The target is a fibronectin type-III domain of the human collagen alpha-1(XX) chain.

Target sequence: PPRALTLAAVTPRTVHLTWQPSAGATHYLVRCSPASPKGEEEEREVQVGRPEVLLDGLEPGRDYEVSVQSLRGPEGSEARGIRARTPTLAP

Starting minibinder: MSEEMEEAYEELLKELLEEASPEERKKIKMVFEAMKDNPLMKSIVSIHLNMRRDMEAEASGSEANRIMMRREKRAYIRRVRRILLEMAH

Predicted starting complex, target first:
């Protein structure tokens, strides 16, 4: 699993995550979903080739569960998770 | 902001404007300047700078890696453009 998964920055609608590169990994799979869905909200998946990602399109003032999985061809590591809360909008 | 960060900031603006309509360019410039000290802009520029560094390091490396990096960068620039235009709303 990716190590040192870190919440580098959080804004009302975005999350910037970084992690330590995994030896041998070709890509990373990032999954993001609200921690408390309000209905038929779907999990989002993003593949990136670098050990960081900017997630956008988030809602202010919500908790999200984000996980990162290292990929090497068809093989994936166990995922590493982090919980992020977006701040509310400023008045 | 370091000299390297300022260069990355200016290069990012240039790339954001390359495929934008005249109306979009006005909006992008307005938001880009207004957000110069915003944490979101700092994250956006930092990622762009890291992509620049990775591409420079791979210049003499695998062609497959360079193609993948260019594709990922293009997708990233499009995503940032969308974010900025939505904020100009």

Every structure and binding effect described here comes from computation rather than measurement.

Problem. How does the binder variant Glu86→Asp fare against the target, compared with the starting design, our incumbent?

Solution. It is predicted to fare about equally, so the incumbent stays. Position 86 sits on helix 4, and neither acid makes lasting contact with the target. Elsewhere, the backbone of binder Asn50 gains a hydrogen bond to target Arg50, with no evident benefit.

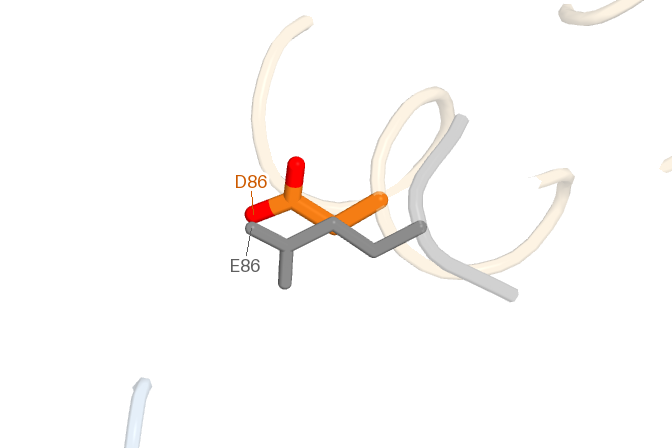
Glu86→Asp, with the old side chain gray and the new one orange; target residues, blue in close-ups, are too distant to appear here. Only one of the repeated predictions is pictured each time, with dashes for its possible hydrogen bonds; a bond that most other predictions lack is treated as absent in the text.

Problem. Would Glu72→Gln be a step backward for this binder?

Solution. Yes, predicted binding worsens. Glu72, on helix 4, hydrogen-bonds to the backbone of target Gly49 and rests against target Arg50. Glutamine has nearly the same shape, yet the variant has no reliable placement on the target. The negative charge probably matters beside that arginine.

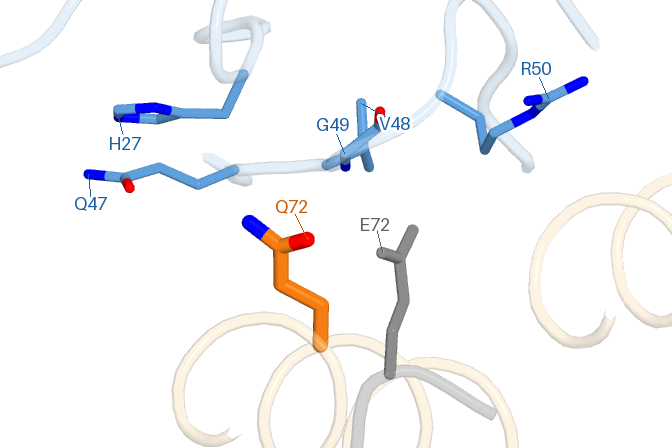
Glu72→Gln near target Val48, Gly49 and Arg50.

Problem. How does Glu72→Trp change affinity for the target?

Solution. It lowers the predicted affinity. A bulky aromatic group replaces the acid beside target Gly49 and Arg50, and the binding geometry becomes uncertain. Tryptophan offers neither a negative charge nor a side-chain oxygen to accept a hydrogen bond, which may explain the loss.

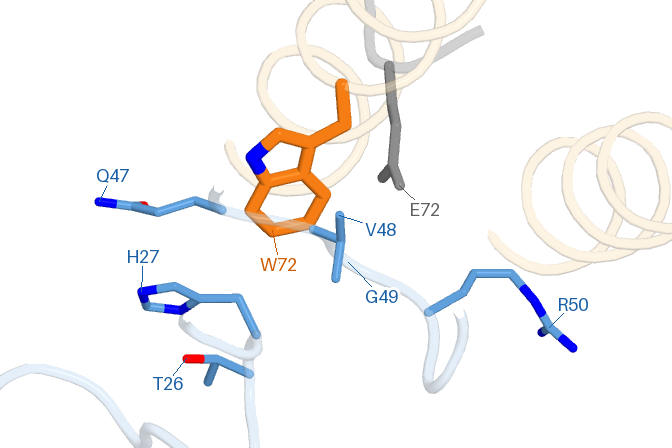
Glu72→Trp near target His27, Gln47, Gly49 and Arg50.

Problem. Does Arg82→Tyr tend to improve or spoil binding?

Solution. It spoils it in the prediction. Arg82, on helix 4, forms a salt bridge with Asp56 in a target loop. Neutral tyrosine cannot reproduce that pairing, and no convincing complex emerges, though the bridge need not be the whole explanation.

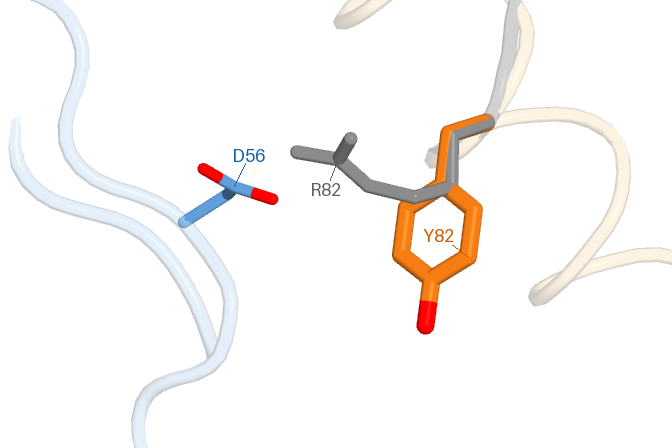
Arg82→Tyr, overlaid on the earlier design's pose, near target Asp56.

Problem. Would swapping the incumbent for the Gly61→Ala variant improve our binder?

Solution. Yes, a predicted improvement, and this variant becomes the incumbent. Position 61 lies in a binder loop, where neither residue holds on to the target, so its contacts do not explain the gain. Alanine allows fewer backbone conformations than glycine and might steady the link between helices 3 and 4.

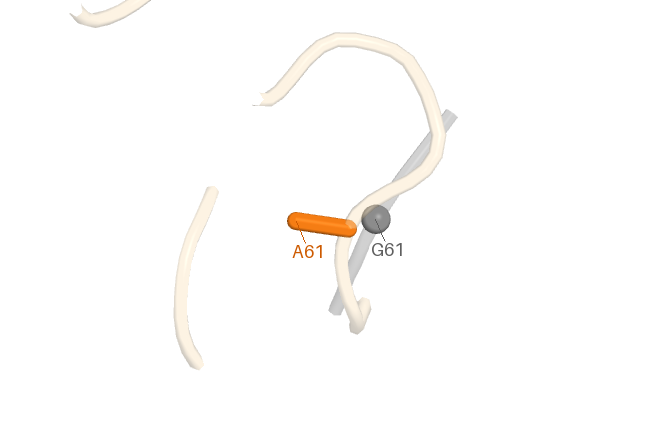
Gly61→Ala, with no target residue near enough to draw.

Problem. With Ala61 in place, how does Arg82→Tyr fare against the incumbent?

Solution. It is predicted to fare far worse, again without a dependable binding geometry. In this incumbent Arg82 has no persistent target contact, so a broken salt bridge cannot simply be blamed. Perhaps its positive charge helps at a distance from target Asp56, or supports the binder's own structure.

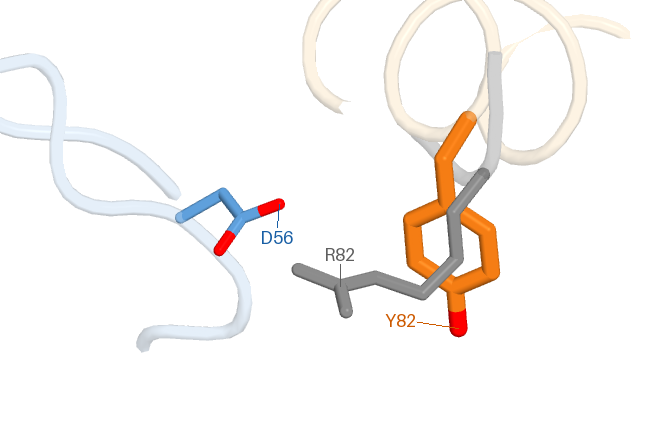
Arg82→Tyr near target Asp56.

Problem. Would Arg79→Trp be a step backward?

Solution. Yes, modelled binding worsens sharply. In the incumbent, Arg79 on helix 4 hydrogen-bonds to the backbone of target Leu54 and forms a salt bridge with target Asp56. The variant cannot be placed with confidence, plausibly because a rigid, neutral ring system cannot serve both partners as a flexible, charged arginine does.

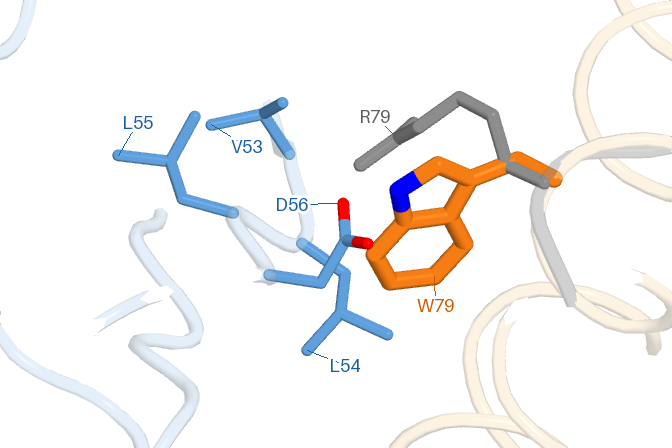
Arg79→Trp, overlaid on the earlier design's pose, near target Leu54 and Asp56.

Problem. How does the binder mutation Asp54→Glu change affinity?

Solution. It leaves predicted affinity about unchanged, and the incumbent stays. Asp54, on helix 3, already forms a salt bridge with target Arg50. Glutamate, one carbon longer, keeps the bridge and also lies against that arginine. The shared charge seems to count for more than the added packing.

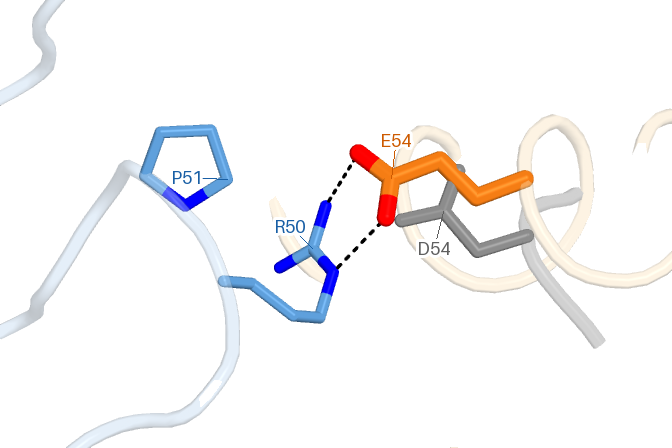
Asp54→Glu near target Arg50 and Pro51.

Problem. Does Ser43→Asn tend to improve or spoil binding?

Solution. It is predicted to spoil it badly. Ser43, on helix 3, nestles against His16 on a target strand and hydrogen-bonds to it. Asparagine can also form hydrogen bonds, but the variant finds no clear way to sit on the target. The larger amide may not fit where the small hydroxyl does.

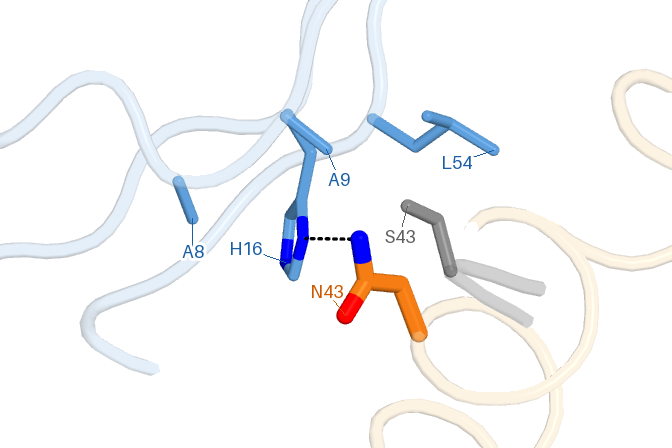
Ser43→Asn near target Ala9, His16 and Leu54.

Problem. Would trading the incumbent for the Ile83→Lys variant improve our binder?

Solution. No, it is a large predicted setback. Ile83, on helix 4, leans against target Asp56. Although lysine could in principle pair with that acid, the modelled complex becomes unreliable. This position probably needs compact, nonpolar packing, and partly burying a charge can be costly.

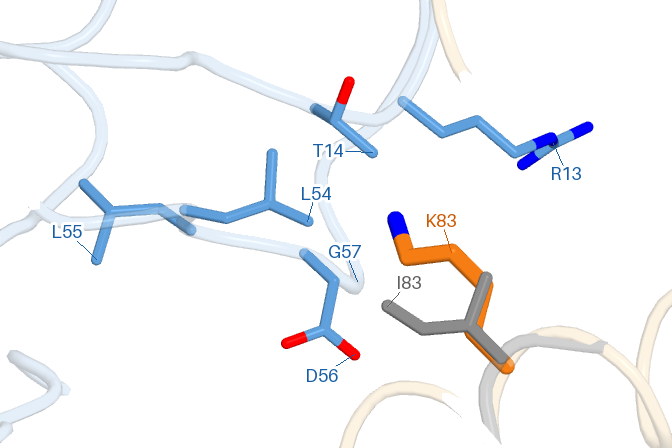
Ile83→Lys, overlaid on the earlier design's pose, near target Arg13, Thr14, Leu54 and Asp56.

Problem. How does the Glu72→Ile variant fare compared with the incumbent?

Solution. It fares worse in the computation. Here Glu72 touches target Gly49 and Arg50 and hydrogen-bonds to the backbone of both. Isoleucine's hydrocarbon side chain can make no such bonds, and the binder's placement turns doubtful, consistent with this target loop preferring an acid.

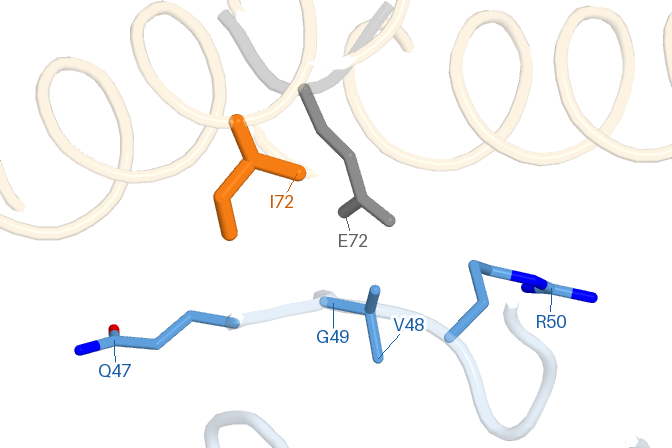
Glu72→Ile near target Val48, Gly49 and Arg50.

Problem. Would Arg82→Glu be a step backward?

Solution. Yes, predicted binding worsens greatly. No trustworthy complex emerges, although Arg82 has no stable target contact to lose in this incumbent. The charge reversal may repel nearby target Asp56, but the contacts alone do not establish that.

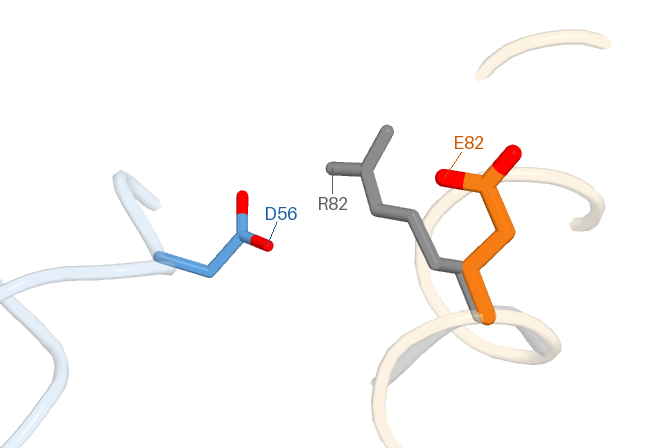
Arg82→Glu, overlaid on the earlier design's pose, near target Asp56.

Problem. What does Met51→Glu do to affinity?

Solution. It lowers the computed affinity. Met51, on helix 3, lies against target Arg50, whereas the glutamate variant has no well-defined position on the target. Arginine has a hydrocarbon stem and flat faces as well as a charge, and methionine may suit those surfaces better than another acid does.

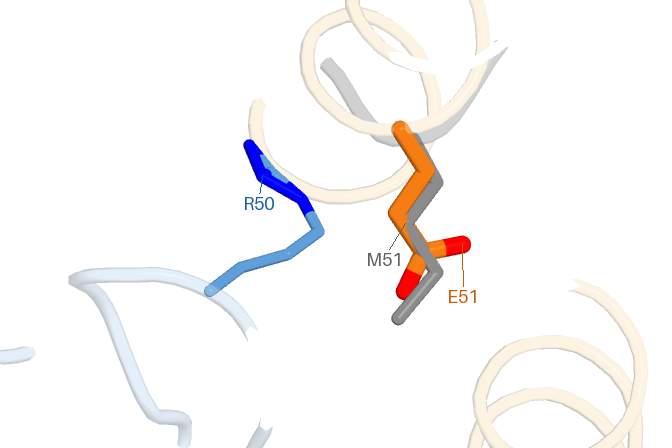
Met51→Glu near target Arg50.

Problem. Do Asp54→Glu and Tyr76→His together tend to improve or spoil binding?

Solution. They improve predicted binding greatly, and both pass into the new incumbent. Glu54 keeps the salt bridge to target Arg50, while position 76, on helix 4, has no sustained target contact before or after. Along that helix, binder Met68, Met69 and Arg79 gain packing against target Gly49, Arg50 and Leu54, respectively, while Ile47 on helix 3 loses touch with target Leu54.

Since Asp54→Glu alone changes little in the same background, the gain appears to need His76, by itself or in concert with Glu54. Its smaller ring may let helix 4 settle closer.

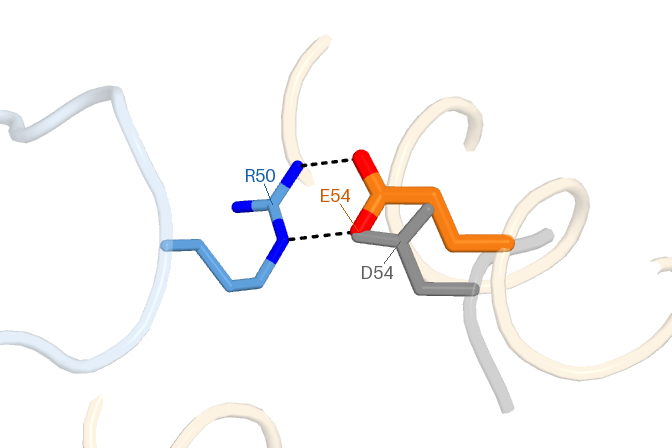
Asp54→Glu near target Arg50.

Problem. Would a variant carrying Lys29→Glu and Glu86→Asp improve on the incumbent?

Solution. No, it is a predicted setback. Neither position 29, on helix 2, nor position 86 engages the target consistently before or after, so contacts offer no explanation. The earlier neutral result for Glu86→Asp casts suspicion on Lys29→Glu, but the background has since changed.

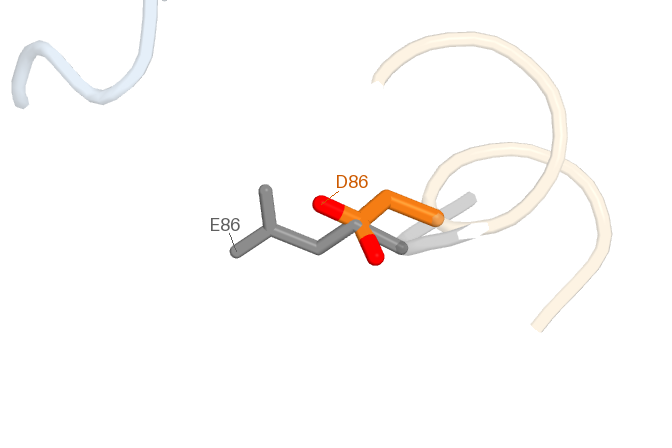
Glu86→Asp, with no target residue within drawing range.

Problem. How does the variant with Glu54→Arg and Glu72→Asp fare against the incumbent?

Solution. It is predicted to fare far worse. Binder position 54 exchanges its salt bridge with target Arg50 for a hydrogen bond to the backbone of target Gly49. The shorter Asp72 keeps its own bond to that backbone but loses glutamate's packing against target Val48, Gly49 and Arg50. Binder Met69 also leaves Arg50, although binder Leu40 and Ile47 gain contact with target Thr11 and Leu54, respectively. Charge repulsion and reduced reach are both plausible causes, and this variant cannot separate them.

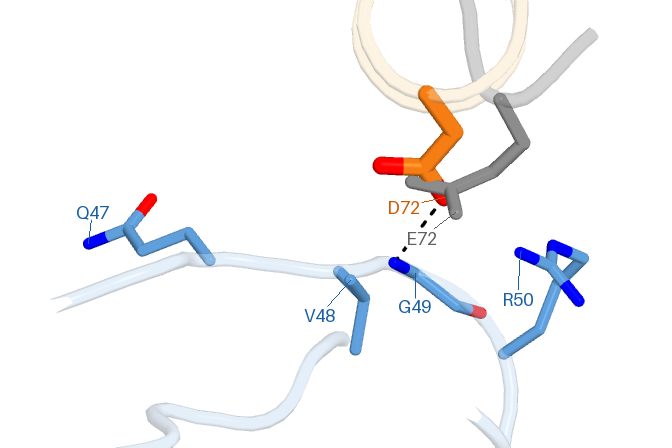
Glu72→Asp near target Val48, Gly49 and Arg50.

Problem. Would Tyr9→Arg be a step backward?

Solution. No, a predicted step forward, and Arg9 joins the incumbent. Neither residue at this helix 1 position maintains contact with the target, so the interface gives no direct explanation. Arginine favors helices more than tyrosine does and adds positive charge, either of which might help indirectly.

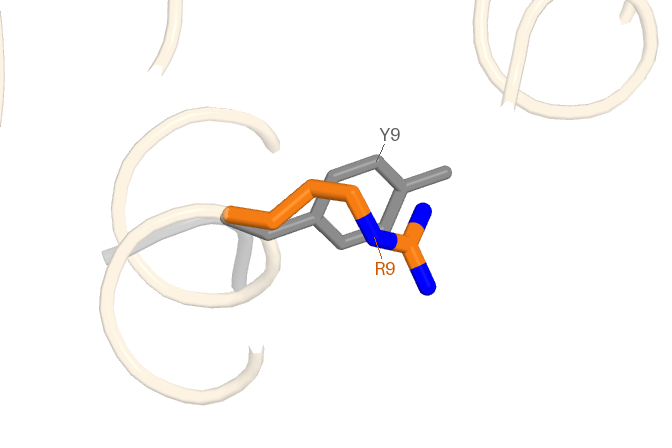
Tyr9→Arg, with no target residue close enough to show.

Problem. How do Glu72→Gln and Arg82→Glu together change affinity?

Solution. They lower predicted affinity steeply. Gln72 still touches target Arg50 but loses the packing against target Val48 and Gly49 and the backbone hydrogen bond. Arg82 bridges to target Asp56 in this incumbent, whereas Glu82 finds no regular partner. Binder Met68 and Met69 also lose their packing, and Arg79 its hydrogen bond to target Leu54, suggesting that helix 4 loosens. Each mutation is unfavorable alone in an earlier design, so both probably contribute.

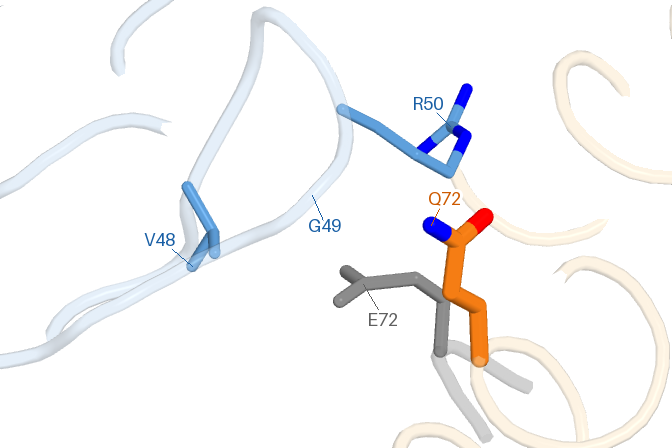
Glu72→Gln near target Val48, Gly49 and Arg50.

Problem. Does Arg79→Tyr tend to improve or spoil binding?

Solution. It is expected to spoil it severely. Arg79 lies across target Leu54 and Asp56, hydrogen-bonding to the backbone of the first and pairing with the charge of the second. Tyrosine, like tryptophan, leaves the complex poorly defined, suggesting that aromatic bulk cannot replace arginine's reach and charge.

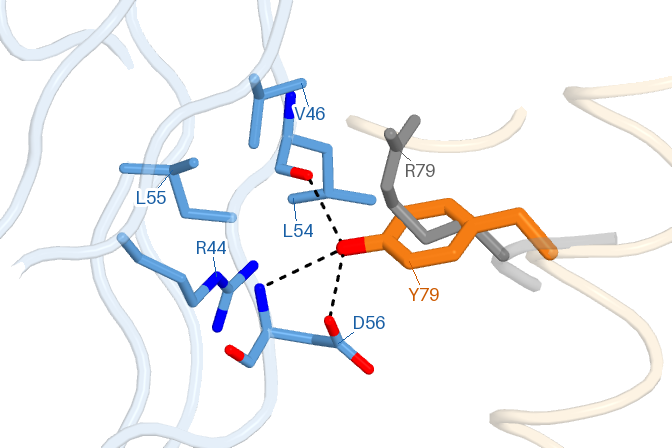
Arg79→Tyr near target Arg44, Val46, Leu54 and Asp56.

The best design overall carries Tyr9→Arg, Asp54→Glu, Gly61→Ala and Tyr76→His. It is predicted to bind far better than the starting design, with a confidently modelled interface.

Final sequence: MSEEMEEAREELLKELLEEASPEERKKIKMVFEAMKDNPLMKSIVSIHLNMRREMEAEASASEANRIMMRREKRAHIRRVRRILLEMAH

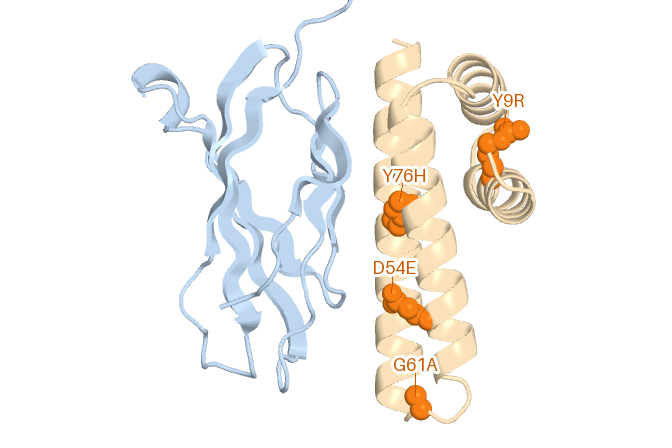
The whole final complex, with the target pale blue, the binder pale orange and the side chains that differ from the start as orange spheres.

What, then, does this target want from a binder? The predictions favor an interface carried by helices 3 and 4, with complementary charges facing two target loops. Around target Gly49 and Arg50, they favor glutamate at binder position 72, an acid at 54, and nonpolar packing from Met51, joined by Met68 and Met69. Around target Leu54 and Asp56, they favor arginines at binder positions 79 and 82, beside the nonpolar Ile83.

On the target's strands, they favor the binder's small Ser43 against target His16. Binder Leu40 covers target Thr14 and Leu54, Ile47 meets target His16 and Glu52, and Asn50 hydrogen-bonds to target Glu52, although no variant tests these three binder positions. Away from direct contact, the predictions favor Arg9, Ala61 and, alongside Glu54, His76.

They disfavor neutral replacements for Glu72, aromatics at 79, tyrosine or glutamate at 82, and asparagine at 43. They also disfavor glutamate at 51 and lysine at 83, where an opposite charge on the target is apparently too little reason to give up nonpolar packing.